# Minibinder design against antibiotic biosynthesis monooxygenase

The target is an antibiotic biosynthesis monooxygenase from Streptomycetaceae.

Target sequence: MSVQATNTFHTKPGRAGELISTLRRVLPDTLTHGGCEEIRLWRDQDDEDRVVSITRWTTRGDYESYLTWREGTGDTAMFRELLTEDMEVRYYDEVFTAEA

Starting binder: SSKKEKKALAKKLKKKGFSPAIIKAIVEPEEDKEEAIPYLKQRLKNHKAYYNKQMAKLNAAGGGASEEAKKKLHAQHKKTMEFLEARLEVALAQ

A model of the two together, with the target as the first chain:
Amino acid sequence: MSVQATNTFHTKPGRAGELISTLRRVLPDTLTHGGCEEIRLWRDQDDEDRVVSITRWTTRGDYESYLTWREGTGDTAMFRELLTEDMEVRYYDEVFTAEA
Amino acid sequence: SSKKEKKALAKKLKKKGFSPAIIKAIVEPEEDKEEAIPYLKQRLKNHKAYYNKQMAKLNAAGGGASEEAKKKLHAQHKKTMEFLEARLEVALAQ
């Protein structure tokens, strides 16, 4: 069905707020890219310098196309200076869901 | 007036197929207009350059196989430009 993609950002000490501000400016047009169904941005409660985007896509290929587009437009460069390491991307299938 | 202009823009964007979430992001921006305007102008420039570069690559590759890729690229580019131009329009109207 849909694919969940996580993209984890490890920021330089004290720079997570800056990253979050940048992502909030850039990410909304992600919804205009083919296949994007949902965007959530989360900050780790125990590591204030760790931020993760959790997005849902029709296919993994759609997310990979999106990442290529983001890199090619230069948008990714706005994030990279704030980071201590490369972004980590992982892909998940939903195996079970329940609602309260 | 400003509220009427935002409602008119929202209606226009809905007709173009934008979701309620995207429309809200356009008409109710979180950033200061002084920060947004140079940022949006730079993004418009960069995205136009990206589109032109990718289209040139597809044209150079030739053949019918690239026609579907060109259509997808154009549709994506059109949506992105409409989003960014609408964002800039709101920022300039403030």

Every structure and every binding outcome described here is computed; none has been measured in a laboratory.

## R43K and K79R

This variant changes two positively charged binder residues, R43 in helix 3 and K79 in helix 4. Its predicted binding is stronger, so both mutations enter the reference.

K43 keeps the salt bridges that R43 makes with the target's D29 and D75, and it still sits near the like-charged R70. R79, like K79 before it, only brushes the target's T32. Nearby, the binder's N46 gains an H-bond to the backbone of T73 and T80 gains one to T32, while H47 loses its H-bond to D75. Lysine probably suits position 43 because it keeps the positive charge that the two aspartates call for, but the two mutations' shares of the gain can't be separated.

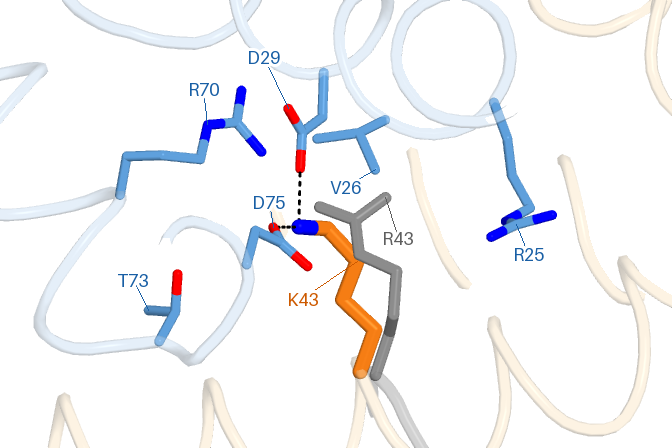
R43K, with the old side chain in gray, the new one in orange and the target's R25, V26, D29, R70, T73 and D75 in blue. Each close-up shows one of several predicted models, with close polar atoms joined by dashes; the description keeps to bonds found in a majority of the models.

## I22M

Here a single mutation swaps one hydrophobic side chain for another in helix 2 of the binder. The variant is predicted to bind more strongly than the reference, and M22 is carried forward.

I22 packs against the target's L31. M22 keeps that contact and adds T32 beside it. Elsewhere, the binder's Q76 gains an H-bond to the backbone of G34. Since I22M is the only mutation, the gain belongs to it, and the likely reason is that methionine's longer side chain covers more of this patch.

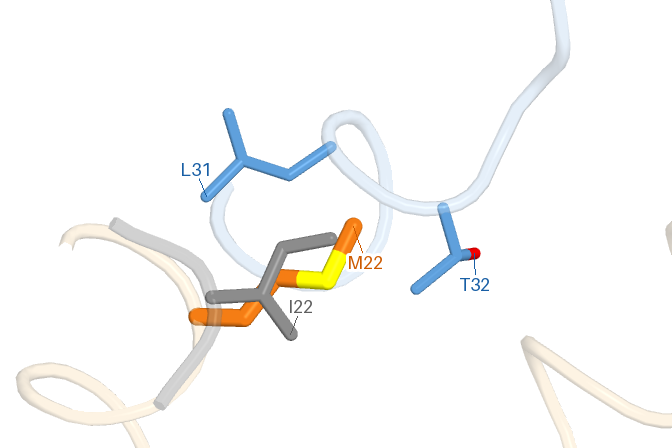
I22M beside the target's L31 and T32.

## H47Q and K57A

Both mutations fall in helix 3: H47 lies at the interface, while K57 has no steady contact with the target. Predicted binding is far stronger, and the reference now holds Q47 and A57.

H47 packs on the target's W69 and T73; Q47 instead forms an H-bond to W69. Around it, the binder's E35 now packs on R25, Y39 on M78 and K43 on W69. The cost is Q76's H-bond to H33 and T80's packing on W69. Glutamine's polar side chain appears to suit the spot beside W69, though K57A could also contribute in some way the contacts don't reveal.

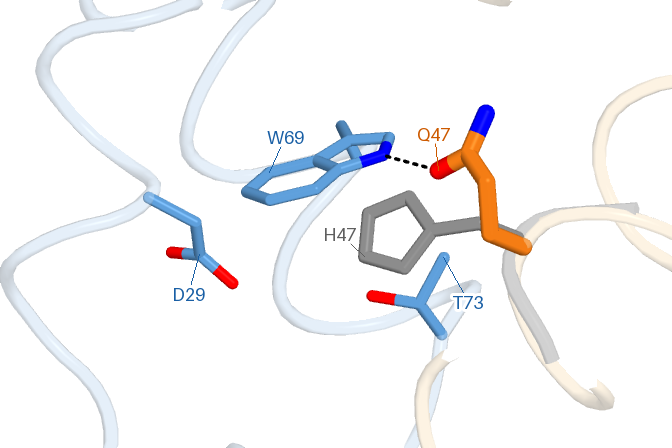
H47Q, near the target's D29, W69 and T73.

## Q76S and F83I

Two helix 4 residues that face the target become smaller. This variant is predicted to bind far more weakly, and the reference stays as it is.

Q76 makes H-bonds to the backbone of the target's T32 and G34 and packs on H33; S76 has no steady contact at all. F83 packs on P28, D29 and T32, of which I83 keeps only T32. The binder's M22 gains P28 and R87 gains a salt bridge with D29, but A21, E35 and Y39 each lose a contact. The smaller side chains probably leave part of the surface uncovered, and the variant can't say which loss matters more.

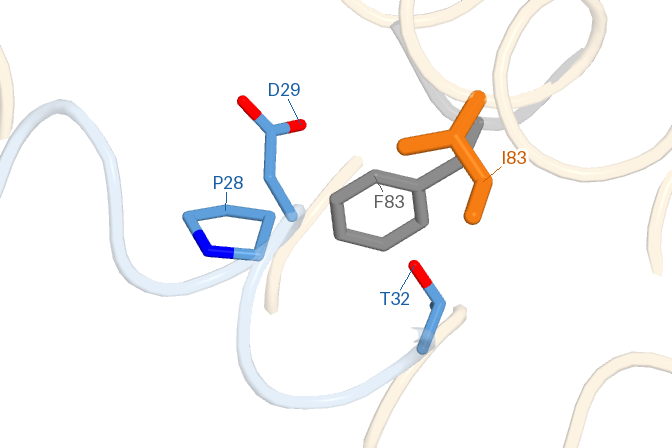
F83I, near the target's P28, D29 and T32.

## E30N and Y50L

One mutation removes a negative charge from the loop before helix 3, and the other replaces an aromatic residue within that helix. Predicted binding is weaker, so neither is kept.

E30 forms a salt bridge with the target's R24, whereas N30 merely packs against it. Y50 packs on W69, G72 and T73; L50 holds on to W69 and G72. The binder's E35 gains an H-bond to S21, but N46, Q76 and L84 each lose a contact. Asparagine is neutral and can't pair with an arginine's charge, which may explain part of the drop; Y50L may account for some of it too.

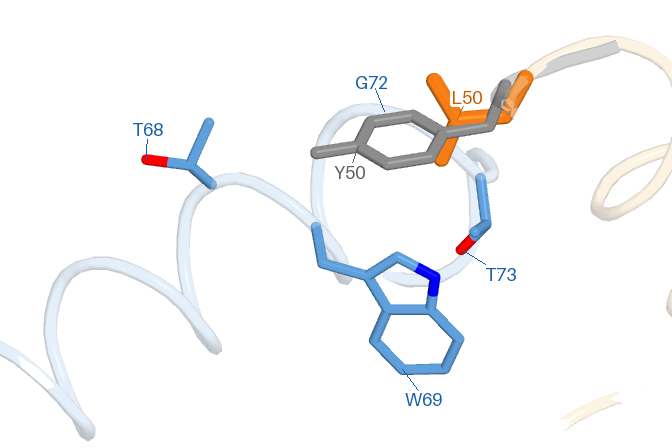
Y50L, near the target's T68, W69, G72 and T73.

## K43Y and F83N

In helix 3 a charged lysine becomes an aromatic tyrosine, and in helix 4 the aromatic F83 becomes a polar asparagine. The variant is predicted to weaken binding greatly, and the reference is unchanged.

Y43 still has plenty to touch: it packs on the target's D29, W69, T73 and D75 and forms H-bonds to R70 and D75. What disappears is K43's salt bridge with D75. N83 makes an H-bond to D29 and keeps T32, but no longer packs on P28. The number of contacts is therefore a poor guide here. A likelier factor is the loss of positive charge beside an acidic residue, with F83N possibly adding to the harm.

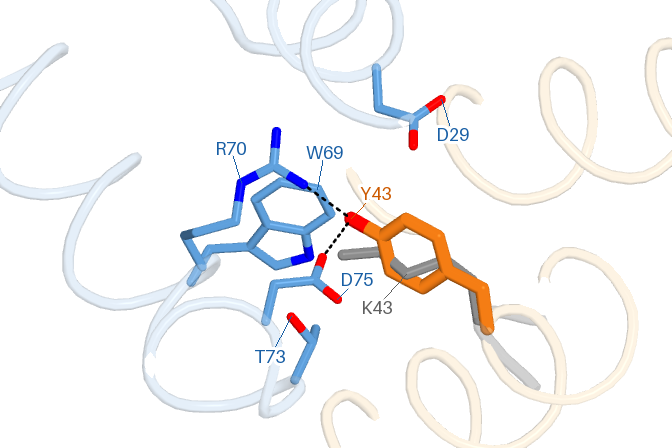
K43Y, near the target's D29, W69, R70, T73 and D75.

## Y39M and N46H

Both mutations are in helix 3, on the side facing the target. Predicted binding is far weaker, and the reference keeps Y39 and N46.

Y39 packs on the target's R25, V26, D75 and M78 and makes an H-bond to D75. M39 retains only R25. H46, by contrast, reproduces N46's contacts with T73, including the H-bond to its backbone. The contacts therefore point towards position 39, where methionine has no hydroxyl group to bond with D75, but the two mutations were not tried apart.

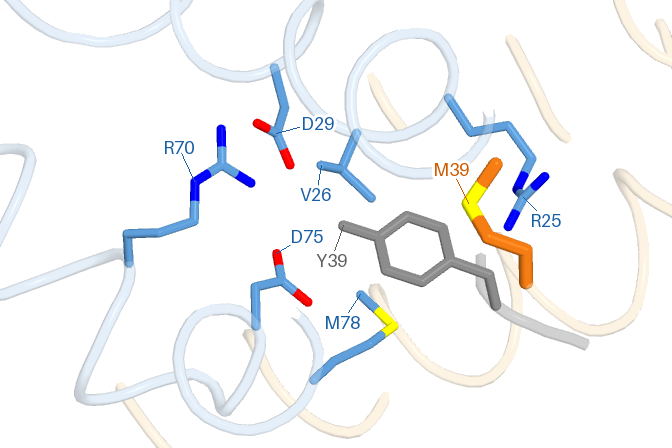
Y39M, near the target's R25, V26, D29, R70, D75 and M78.

## A21E and E30D

This variant places a negative charge in helix 2 and shortens an acidic side chain in the loop. Its predicted binding is about level with the reference, which stays in place.

A21 packs on the target's L31, while E21 makes only slight contact there. D30 keeps the salt bridge with R24 and packs on it as well. Keeping the acid opposite R24 probably explains why E30D is tolerated.

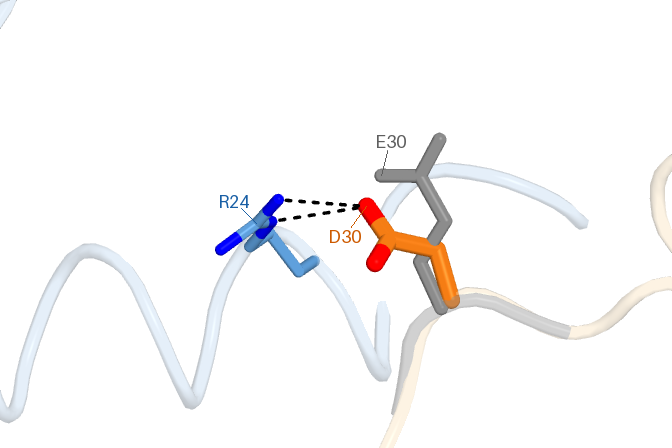
E30D beside the target's R24.

## Y39E and R79Q

A negative charge replaces the tyrosine in helix 3, and a positive one is removed from helix 4. The variant is predicted to bind far more weakly, so the reference holds.

E39 gains a salt bridge with the target's R25 but gives up V26, D75 and M78. Q79 still packs on T32 but loses R79's H-bond to that residue's backbone. The binder's A21, E35 and K43 also lose packing. One new salt bridge doesn't compensate, perhaps because glutamate shares D75's negative charge and lacks tyrosine's aromatic ring.

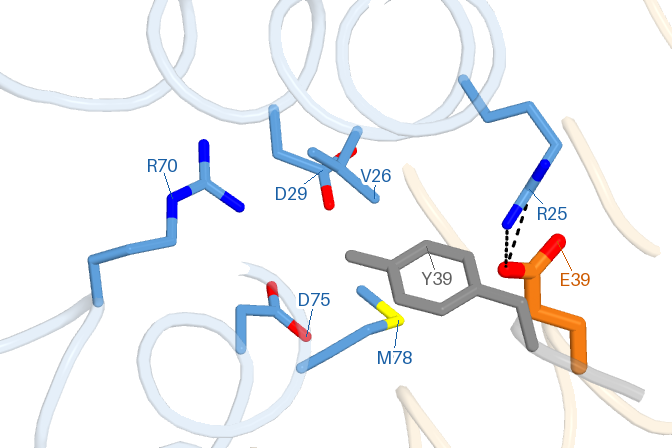
Y39E, near the target's R25, V26, D29, R70, D75 and M78.

## Y39F and F83H

Here position 39 stays aromatic but loses its hydroxyl group, while position 83 becomes histidine. Predicted binding is weaker, though the drop is smaller than with Y39M or Y39E in their pairings. The reference is kept.

F39 packs on the target's R25 and V26, but its contacts with D75 and M78 are gone, including the H-bond to D75. H83 still packs on P28, D29 and T32, just as F83 does. The binder's E35 loses both its packing and its salt bridge with R25. The missing hydroxyl is a plausible cause, but F83H can't be cleared.

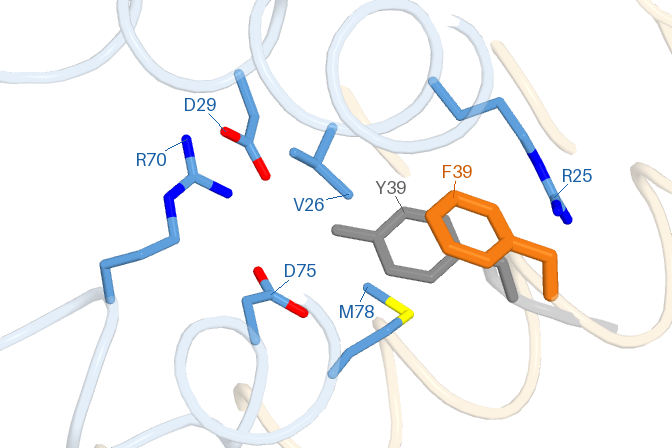
Y39F, near the target's R25, V26, D29, R70, D75 and M78.

## E30D and R87I

The loop's E30 is shortened to aspartate again, this time while R87, late in helix 4, becomes hydrophobic. Predicted binding is essentially unchanged, and the reference remains.

D30 now forms its salt bridge with the target's R25 instead of R24. R87 packs on P28 and makes an H-bond to the backbone of R25; I87 has no steady contact. The binder's E31, E35 and K43 also lose contacts, while Q76 gains an H-bond to T32. The result suggests that R87's contacts are not essential to the prediction, unless E30D offsets their loss.

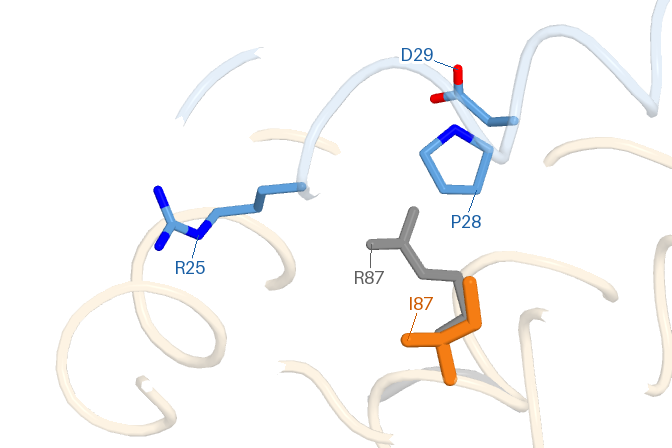
R87I, near the target's R25, P28 and D29.

## Y50L and L84V

Tyrosine 50 becomes leucine once more, now alongside a slight trimming of L84 in helix 4. The variant comes out about even with the reference, which does not change.

L50 packs on the target's G72 and T73 but loses W69. V84 makes only slight contact with D29, where L84 packs. Position 50 evidently tolerates leucine in this pairing, probably because a hydrophobic side chain of fair size still covers the patch. That makes E30N a stronger suspect in the earlier, weaker variant with Y50L, though not a proven one.

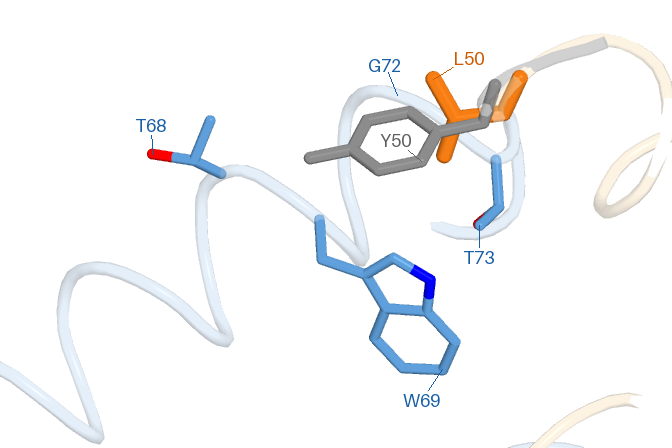
Y50L, near the target's T68, W69, G72 and T73.

## E30D and E35Q

One acid is shortened and another, in helix 3, is made neutral. Predicted binding barely moves, and the reference stands.

D30 again pairs with the target's R25 rather than R24. Q35 packs on R25 as E35 does, but without the salt bridge. The binder's E31 and L84 each lose a packing contact. Since D30 supplies a negative charge to R25, it may cover for the one removed at position 35.

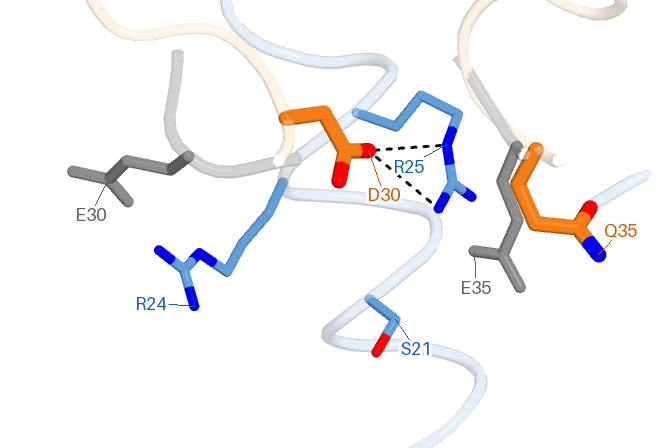
E35Q and E30D, near the target's S21, R24 and R25.

## Y50I and T80Y

Helix 3 loses an aromatic side chain while helix 4 gains one. Predicted binding is far weaker, and both mutations are dropped.

I50 keeps only T73 of the target residues that Y50 packs on. Y80 trades T80's H-bond to T32 for one to D29, and packs on D29, T32 and W69. The binder's E35 loses its contacts with R25, and Y39 its H-bond to D75. Y80 touches more of the target than T80 does, so its bulk may be disturbing the neighbors, but Y50I could share the blame.

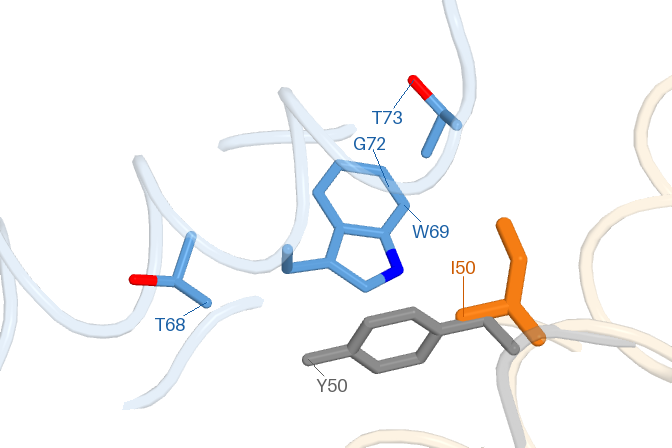
Y50I, near the target's T68, W69, G72 and T73.

## K6L and S19T

These mutations sit away from the interface, K6 in helix 1 and S19 in the loop before helix 2. The variant is predicted to strengthen binding, and L6 and T19 join the reference.

Neither position has a steady contact with the target, before or after. At the interface, the salt bridge with the target's R24 passes from the binder's E30 to E31, while E35 loses its salt bridge with R25. These shifts don't explain the gain. An effect on the binder's own fold is possible, but the contacts can't show it.

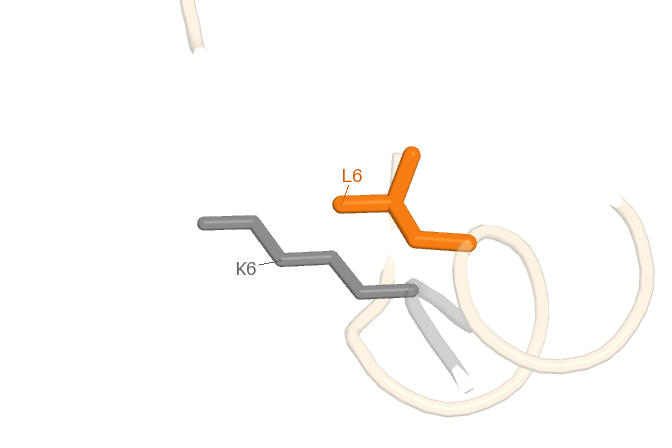
K6L, with no target residue close enough to be drawn.

## E35W and K43W

Two charged residues of helix 3 both become tryptophan. Predicted binding is far weaker, and the reference keeps E35 and K43.

W35 still packs on the target's R25. W43 packs on T73 and D75, but K43's salt bridges with D29 and D75, its H-bond to T73 and its packing on W69 are lost. The binder's Y39 also loses R25, D75 and M78, while R87 gains a salt bridge with D29. As with K43Y, an aromatic ring can't replace a positive charge beside acids, which is the likeliest reason, though E35W may contribute.

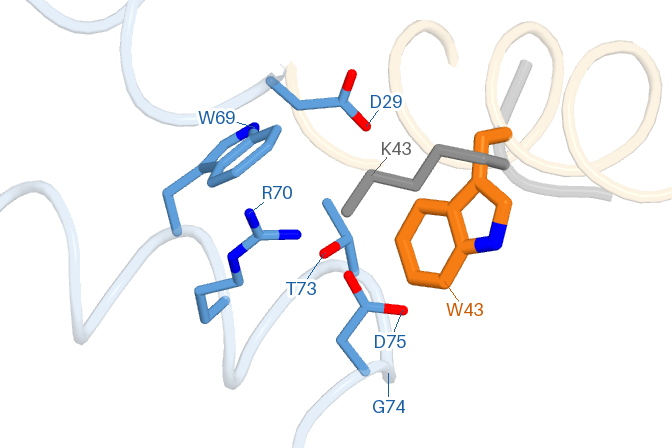
K43W, near the target's D29, W69, R70, T73, G74 and D75.

## The final design

The best design is the reference that K6L and S19T complete. It carries K6L, S19T, I22M, R43K, H47Q, K57A and K79R, and its predicted binding is far stronger than the starting binder's.

Final binder: SSKKELKALAKKLKKKGFTPAMIKAIVEPEEDKEEAIPYLKQKLKNQKAYYNKQMAALNAAGGGASEEAKKKLHAQHKRTMEFLEARLEVALAQ

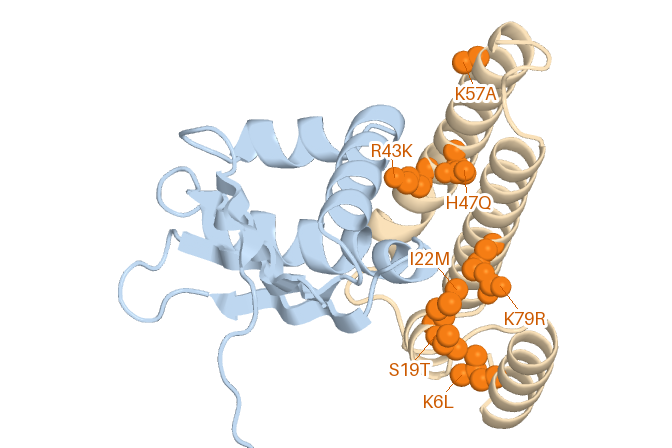
The whole final complex, with the target in pale blue, the binder in pale orange and the side chains that differ from the start as orange spheres.

## What this target wants from a binder

The predictions favor a positive charge at binder position 43, facing the target's D29 and D75. Lysine serves well there, while both variants with an aromatic residue are far weaker, each alongside a second mutation.

Position 39 favors tyrosine, which combines an aromatic ring with an H-bond to D75. Methionine, glutamate and phenylalanine all appear in weaker variants, with phenylalanine's the least affected.

In helix 4, F83 covers P28, D29 and T32. Isoleucine, asparagine and histidine there all coincide with weaker predicted binding, but always beside another mutation, so keeping phenylalanine is the cautious choice. The same caution applies to Q76, which reaches T32, H33 and G34, and to enlarging T80.

Methionine at position 22 is the clearest single gain, suiting the patch around L31 and T32. Glutamine at 47, beside W69, is promising but was tried only with K57A.

The loop at 30 and 31 should offer an acid to R24 and R25; aspartate does as well as glutamate at position 30. Positions 35, 50 and 87 look more forgiving: glutamine, leucine and isoleucine respectively each appear in a variant that holds level. That tolerance has limits, since tryptophan at 35 and isoleucine at 50 occur in far weaker pairs.

Above all, the predictions advise against judging a mutation by how much it touches. Tyrosine at 43 and at 80 both make ample contact in variants that fare badly, while K6L and S19T touch nothing on the target and still come with a gain.